# Shaping a nanobody against GcvH

How can a nanobody grip a surface where charged carboxylates lie among greasy side chains and exposed strand backbone? Polar groups that give up water need new partners, and every side chain has to fit. This site belongs to the glycine cleavage system protein GcvH from Christensenella.

Target sequence: MNAPENLRYTQTHEWIAFTQDGKAKIGITDYAQQVLGDVVYVSLPHSGEEYKKGDIFADVESVKTEAEIYMPMDGKILTANMALVEQPQRVNEDAYGSWLVEVRGLKDEGLLGAAEYEKFVEALSTNG

Starting nanobody: EVQLVESGGGLVQAGGSLRLSCVASGIDISRYRYAWYRQPPGNERDWVATILSTSTSYADSVKGRFTVSRDNAKNTLYLQMNSLEPEDTATYYCWDDRRDIWGQGTLVTVSS

Co-folded model of the target and the binder:
Amino acid sequence: MNAPENLRYTQTHEWIAFTQDGKAKIGITDYAQQVLGDVVYVSLPHSGEEYKKGDIFADVESVKTEAEIYMPMDGKILTANMALVEQPQRVNEDAYGSWLVEVRGLKDEGLLGAAEYEKFVEALSTNG
Amino acid sequence: EVQLVESGGGLVQAGGSLRLSCVASGIDISRYRYAWYRQPPGNERDWVATILSTSTSYADSVKGRFTVSRDNAKNTLYLQMNSLEPEDTATYYCWDDRRDIWGQGTLVTVSS
Repeated sequence: MNAPENLRYTQTHEWIAFTQDGKAKIGITDYAQQVLGDVVYVSLPHSGEEYKKGDIFADVESVKTEAEIYMPMDGKILTANMALVEQPQRVNEDAYGSWLVEVRGLKDEGLLGAAEYEKFVEALSTNG
Repeated sequence: EVQLVESGGGLVQAGGSLRLSCVASGIDISRYRYAWYRQPPGNERDWVATILSTSTSYADSVKGRFTVSRDNAKNTLYLQMNSLEPEDTATYYCWDDRRDIWGQGTLVTVSS
């Protein structure tokens, strides 16, 4: 599946959807869920937690492995998506609809657009 | 058998310091999310601090005064509490997110 044009991306495979009033949603990309395999657990932060750019704020465990999820820039957790705790397989079923957290404080700076992210992922697959 | 055991609580004067310990057994504390919560008398449990890998986060009410850390060699989670206030009086619990396991708690009483 192609990366949605309206999102922003990181090289560690997070997507960011900027919404109103300085809020944003963060999830993992379709590429990331494919690499992980069947997701069985999602560890999400508590509302009110604050993280700096590059901090690990969440963890996703699959039948094969686990992945640490990185904060793309300084921000504060507003809401965690508890539906994913109950049904973690939704990450596999609809990665771009399965936001992990809603955050405040993020800005659309230094992030990849969809075309840039797709080129980045293609380079990983081609070079093995 | 997975267990978390808190210790280090006690009576302390306002402005003082305490260091709480949470010793884990049966698990590798260097992984997964661990957190401290506290339950003031007659109230619900409140989140205090979280550690995940090397990242830490704090409730606004304790930021700058409390520090969470872990010692992987001792399989122990710590909460360093400085500049204690009477409002910090509570039973403090450590929590393993992955397994939803709580310790038994350790009581901290801060006198004015």

All structures and effects here are computed, and none is measured in a laboratory. Numbering is sequential along each chain, without an antibody scheme, and residues are the nanobody's unless marked as the target's. Each mutant is compared with the working design, the best so far, and its substitutions carry forward only where stated.

## S30N

Problem: S30, in CDR1, has no steady target contact. Does asparagine make a difference?

Solution: Predicted binding is stronger, and S30N joins the working design. N30 has no steady contact either, so the contacts leave this gain unexplained.

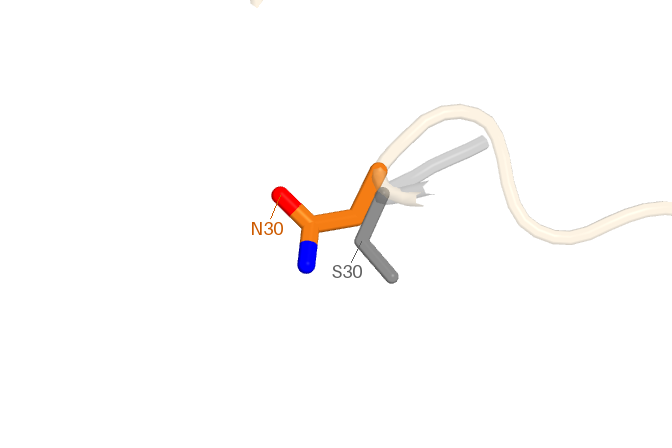
S30N has no target residue near enough to draw; close-ups show old side chains in gray, new ones in orange and target residues in blue. Each close-up shows one of several predicted models, with close polar atoms joined by dashes; some don't hold up in repeat predictions, and the text doesn't count them.

## T56I

Problem: T56, in CDR2, grazes target E50. What does a hydrophobic isoleucine do here?

Solution: Predicted binding is about the same, so threonine stays. I56 finds no lasting partner, suggesting that this position contributes little.

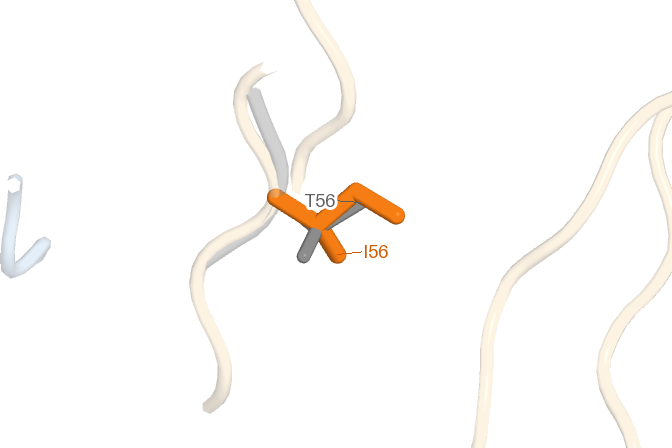
T56I, with no target residue close enough to show.

## R31T

Problem: R31, in CDR1, forms a salt bridge with target E66. What follows from a change to threonine?

Solution: Predicted binding is much weaker, and the model cannot place the nanobody reliably. Short, neutral threonine probably cannot replace arginine's pairing with the carboxylate.

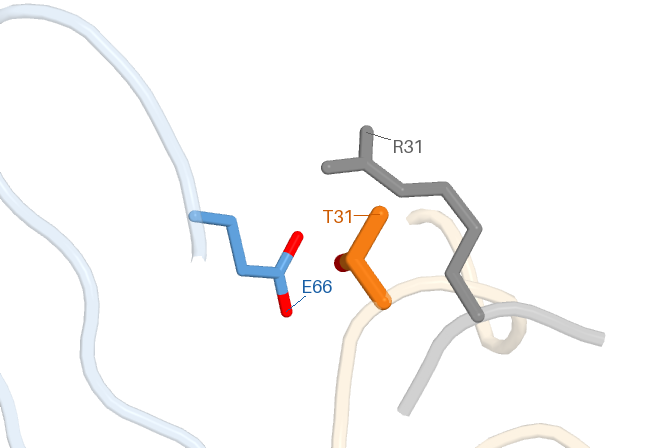
R31T beside target E66.

## R33F

Problem: R33, in CDR1, pairs with target E49, lies against target P45, and hydrogen-bonds to target S43, Y51 and the F57 backbone. How does phenylalanine compare?

Solution: The mutant has far weaker predicted binding and no dependable pose. Phenylalanine offers bulk without charge or hydrogen-bond donors, likely leaving this polar network unsatisfied.

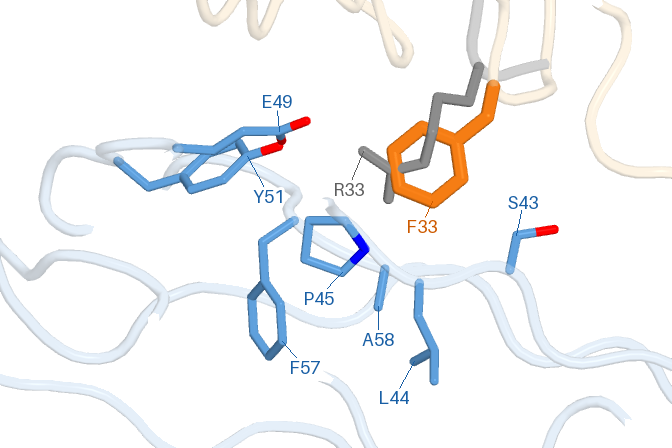
R33F among target S43, P45, E49, Y51 and F57.

## S53N

Problem: S53, in CDR2, just brushes target I56. What does the longer asparagine bring?

Solution: Predicted binding is weaker. N53 hydrogen-bonds to target E68, but S55 stops packing against target D55. The new bond may not repay a disturbance of the loop.

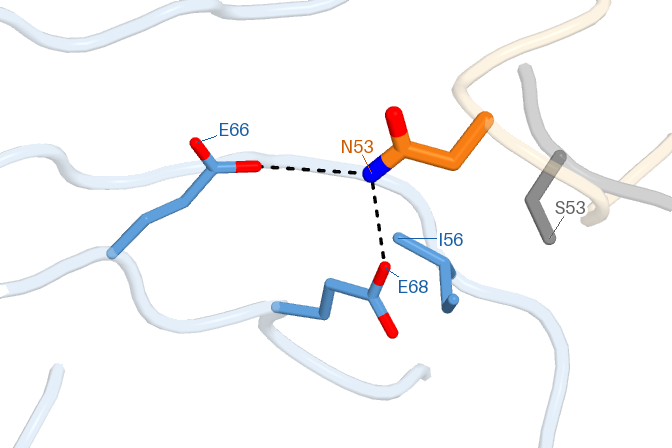
S53N near target I56, E66 and E68.

## R98H

Problem: R98, in CDR3, rests on target Y41 and forms a salt bridge with target E61. How does histidine fare?

Solution: It gives weaker predicted binding, with an uncertain pose. Being shorter and mostly neutral, histidine probably cannot keep the salt bridge.

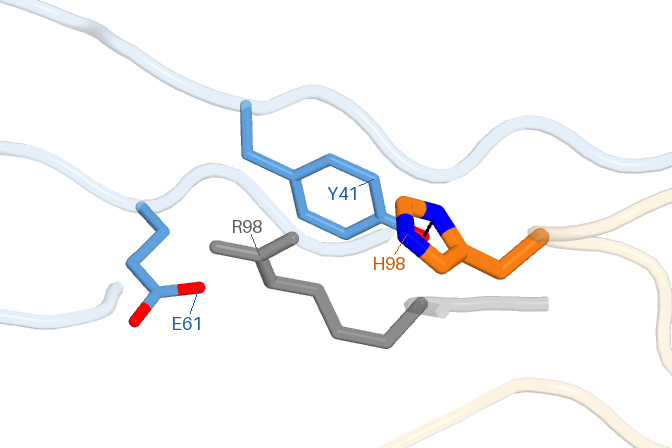
R98H with target Y41 and E61.

## T50L and S57R

Problem: In CDR2, T50 and S57 both pack against target E49. T50 also hydrogen-bonds to it, and S57 to the target E50 backbone. What happens with leucine and arginine?

Solution: Predicted binding becomes much weaker, and no trustworthy pose emerges. Crowding around target E49 is plausible, though either substitution could be responsible.

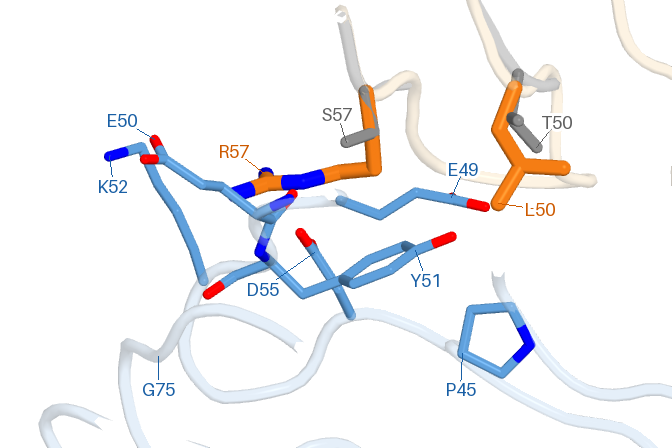
T50L and S57R laid onto the earlier design's pose, near target E49, E50, Y51 and D55.

## T50A

Problem: Alanine removes the hydroxyl through which T50 bonds to target E49. What is the net effect?

Solution: Stronger predicted binding brings T50A into the working design. A50 hardly touches target E49, and S57 now bonds to that glutamate instead of the target E50 backbone. L52 gains packing on target D59, and D97 on target Y41. The smaller residue may let its neighbors settle differently.

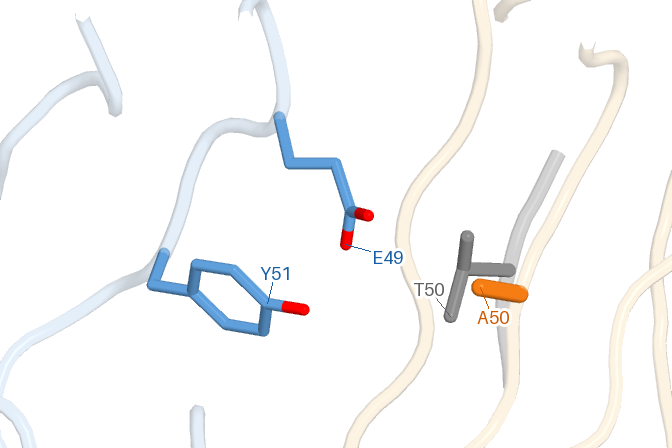
T50A next to target E49 and Y51.

## S53D and S57Y

Problem: S53 now hydrogen-bonds to target E68, while S57 bonds to target E49 and packs on it and target Y51. How do aspartate and tyrosine perform?

Solution: Predicted binding is far weaker, without a credible pose. D53 may repel target E68, and Y57 may be too bulky, but the pair cannot separate these explanations.

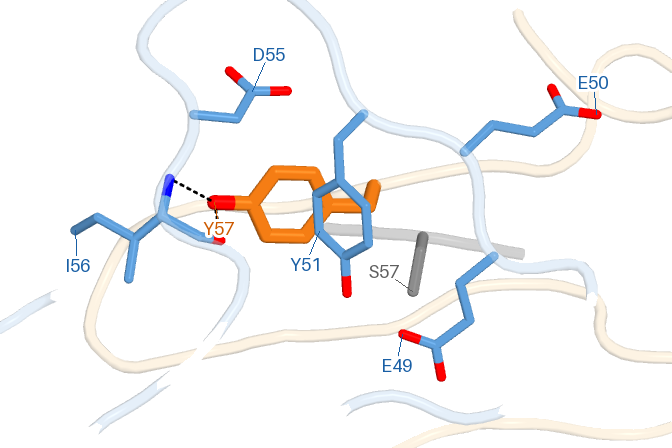
S57Y near target E49, E50, Y51, D55 and I56.

## Y32K and S53R

Problem: Y32, in CDR1, skims target D59, E61 and E66, and S53 bonds to target E68. What do lysine and arginine change?

Solution: Predicted binding is much stronger, and both enter the working design. K32 forms salt bridges with target E61 and E66. R53 forms them with target D59, E66 and E68, and packs on target I56 and E68. Charge complementarity is the likely reason, although neither substitution can be credited alone.

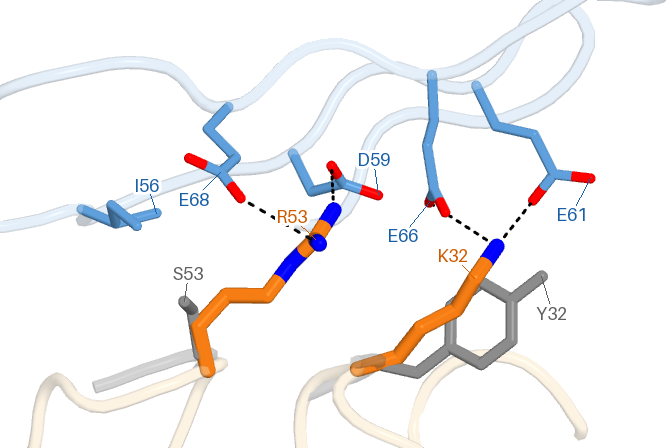
Y32K and S53R with target I56, D59, E61, E66 and E68.

## S55P and R98Q

Problem: S55, in CDR2, packs on target I56 and bonds to its backbone, while R98 contacts target Y41 and E61. What do proline and glutamine do?

Solution: The pair has much weaker predicted binding and no reliable placement. Proline cannot donate a hydrogen bond and glutamine has no charge, so either could be at fault.

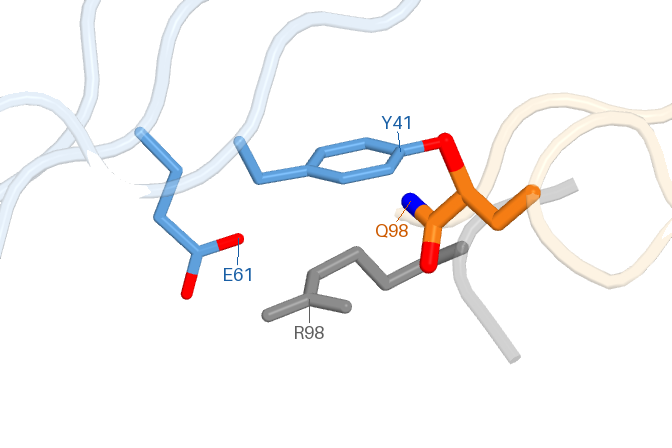
R98Q beside target Y41 and E61.

## R33K

Problem: R33 now pairs with target E49, packs on target P45, and bonds to target S43 and the L44 and F57 backbones. Is lysine equivalent?

Solution: Predicted binding is weaker. K33 keeps the salt bridge and the bond to target L44 but loses the rest, while framework Y37 gains a bond to target H46. Arginine's broad guanidinium group apparently matters beyond its charge.

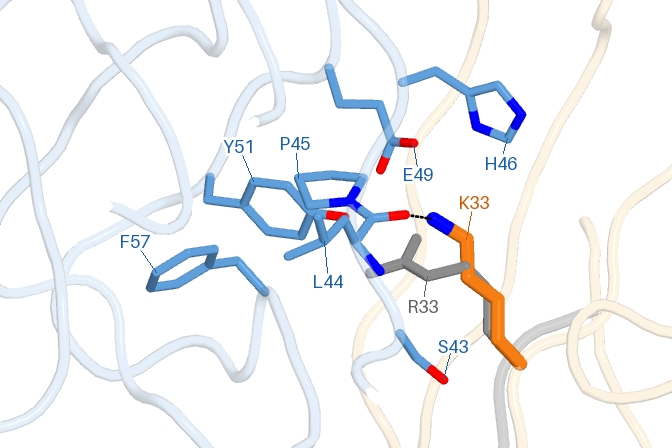
R33K among target S43, L44, P45, E49 and F57.

## A50T

Problem: A50 makes only glancing contact with target E49. What does restoring threonine do in this setting?

Solution: Predicted binding is essentially unchanged, and alanine stays. T50 again bonds to and packs on target E49, while S57 returns to the target E50 backbone and S55 switches its bond from target I56 to target D55. These exchanges may cancel, and alanine's earlier advantage seems to depend on context.

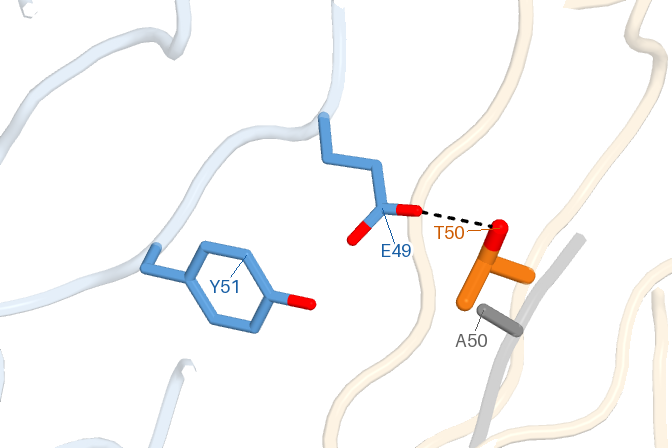
A50T near target E49 and Y51.

## S57H

Problem: S57 sits against target E49 and Y51, hydrogen-bonding to the glutamate. How does a histidine ring behave there?

Solution: Much weaker binding is predicted. H57 leaves target E49, packs on target Y51 and D55, and bonds to the target I56 backbone. S55 loses its own bond to that backbone, and L52 and R53 lose packing on target A58 and I56, respectively. The ring seems to displace its CDR2 neighbors, consistent with the earlier mutants carrying large residues here.

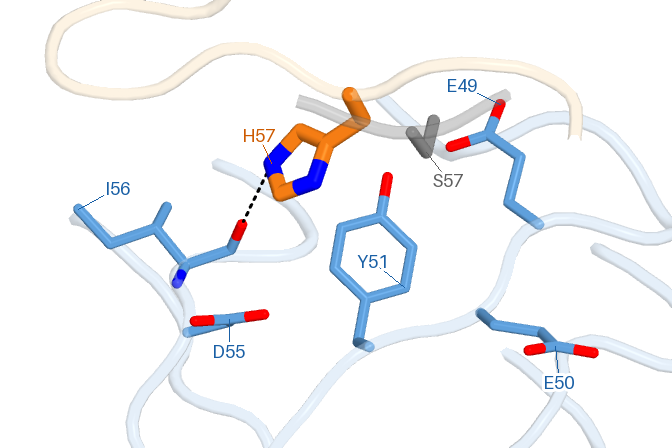
S57H with target E49, Y51, D55 and I56.

## K32E and T56K

Problem: K32 pairs with target E61 and E66, while T56 lightly touches target E50 and Y51. What results from glutamate and lysine?

Solution: Predicted binding is far weaker. E32 has no steady contact, K56 only grazes target D55, and S57 loses target E49 as contacts around target H46 rearrange. Charge reversal beside the target's acids is the likelier cause, though T56K is not tested alone.

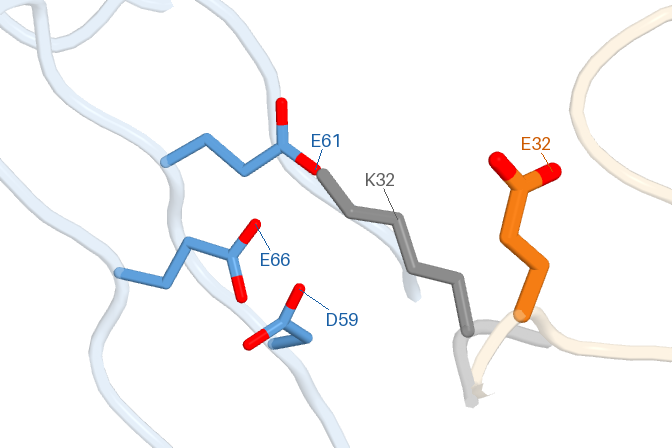
K32E near target D59, E61 and E66.

## R98N

Problem: R98 spans target Y41 and E61. What is the effect of asparagine?

Solution: This mutant shows much weaker predicted binding, and its pose is unresolved. Like histidine and glutamine, asparagine lacks arginine's reach and firm positive charge, which this position appears to need.

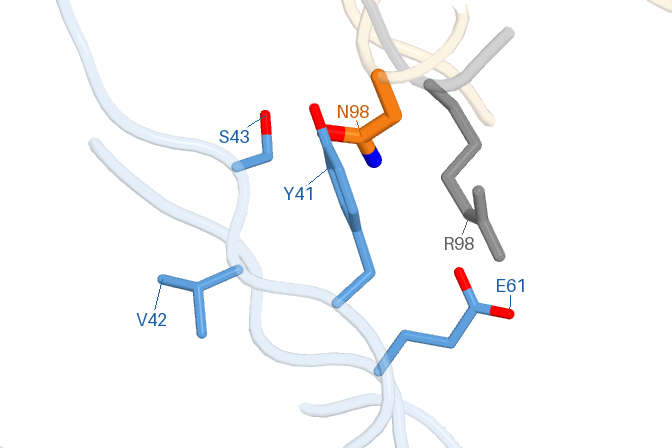
R98N laid onto the earlier design's pose, near target Y41, S43 and E61.

## L52S and S55V

Problem: L52, in CDR2, packs against target I56, F57 and A58, and S55 bonds to the target I56 backbone. How do serine and valine compare?

Solution: Predicted binding is much weaker, with no convincing pose. S52 gives up hydrophobic surface and V55 lacks a hydroxyl; either loss may matter.

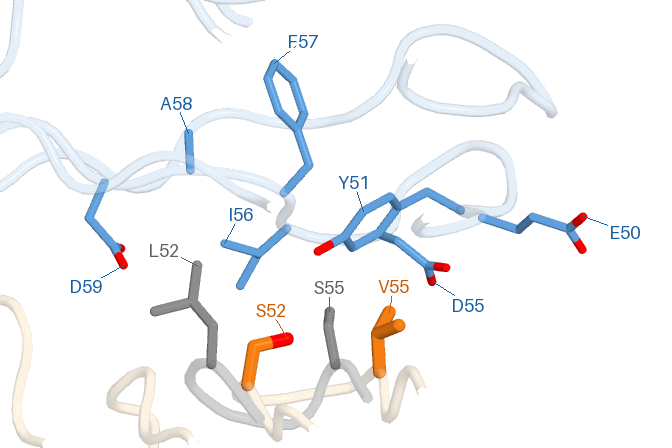
L52S and S55V near target D55, I56, F57 and A58.

## What this target wants

The best design carries S30N, Y32K, T50A and S53R. Its modelled interface is confident, and its predicted binding is much stronger than the starting nanobody's.

Final sequence: EVQLVESGGGLVQAGGSLRLSCVASGIDINRKRYAWYRQPPGNERDWVAAILRTSTSYADSVKGRFTVSRDNAKNTLYLQMNSLEPEDTATYYCWDDRRDIWGQGTLVTVSS

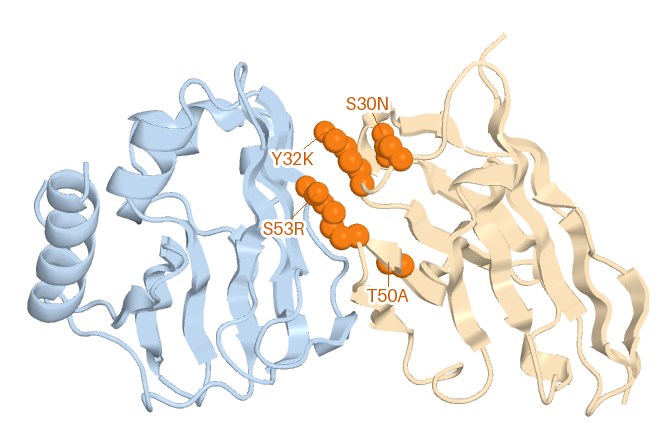
The final complex, with the target pale blue, the nanobody pale orange and substituted side chains as orange spheres.

The predictions favor long, positive side chains facing the target's acids: K32 and R53 together at target D59, E61, E66 and E68, and R98 at target E61 and Y41. Position 33 prefers arginine, which combines a salt bridge to target E49 with a hydrogen-bond network. R31 matters early on, although its salt bridge is absent from the final interface.

They also favor small residues near target E49: serine at 57, and alanine or threonine at 50. L52 supplies hydrophobic packing and S55 bonds to the target backbone, though both are tested only in pairs. Untested support comes from Y37 and W47 at target H46, D97 at target Y41 and S43, D60 at target K76, and K63 at target E50.

The predictions argue against replacing these arginines, adding bulk at 57 and, less certainly, placing acids at 32 or 53.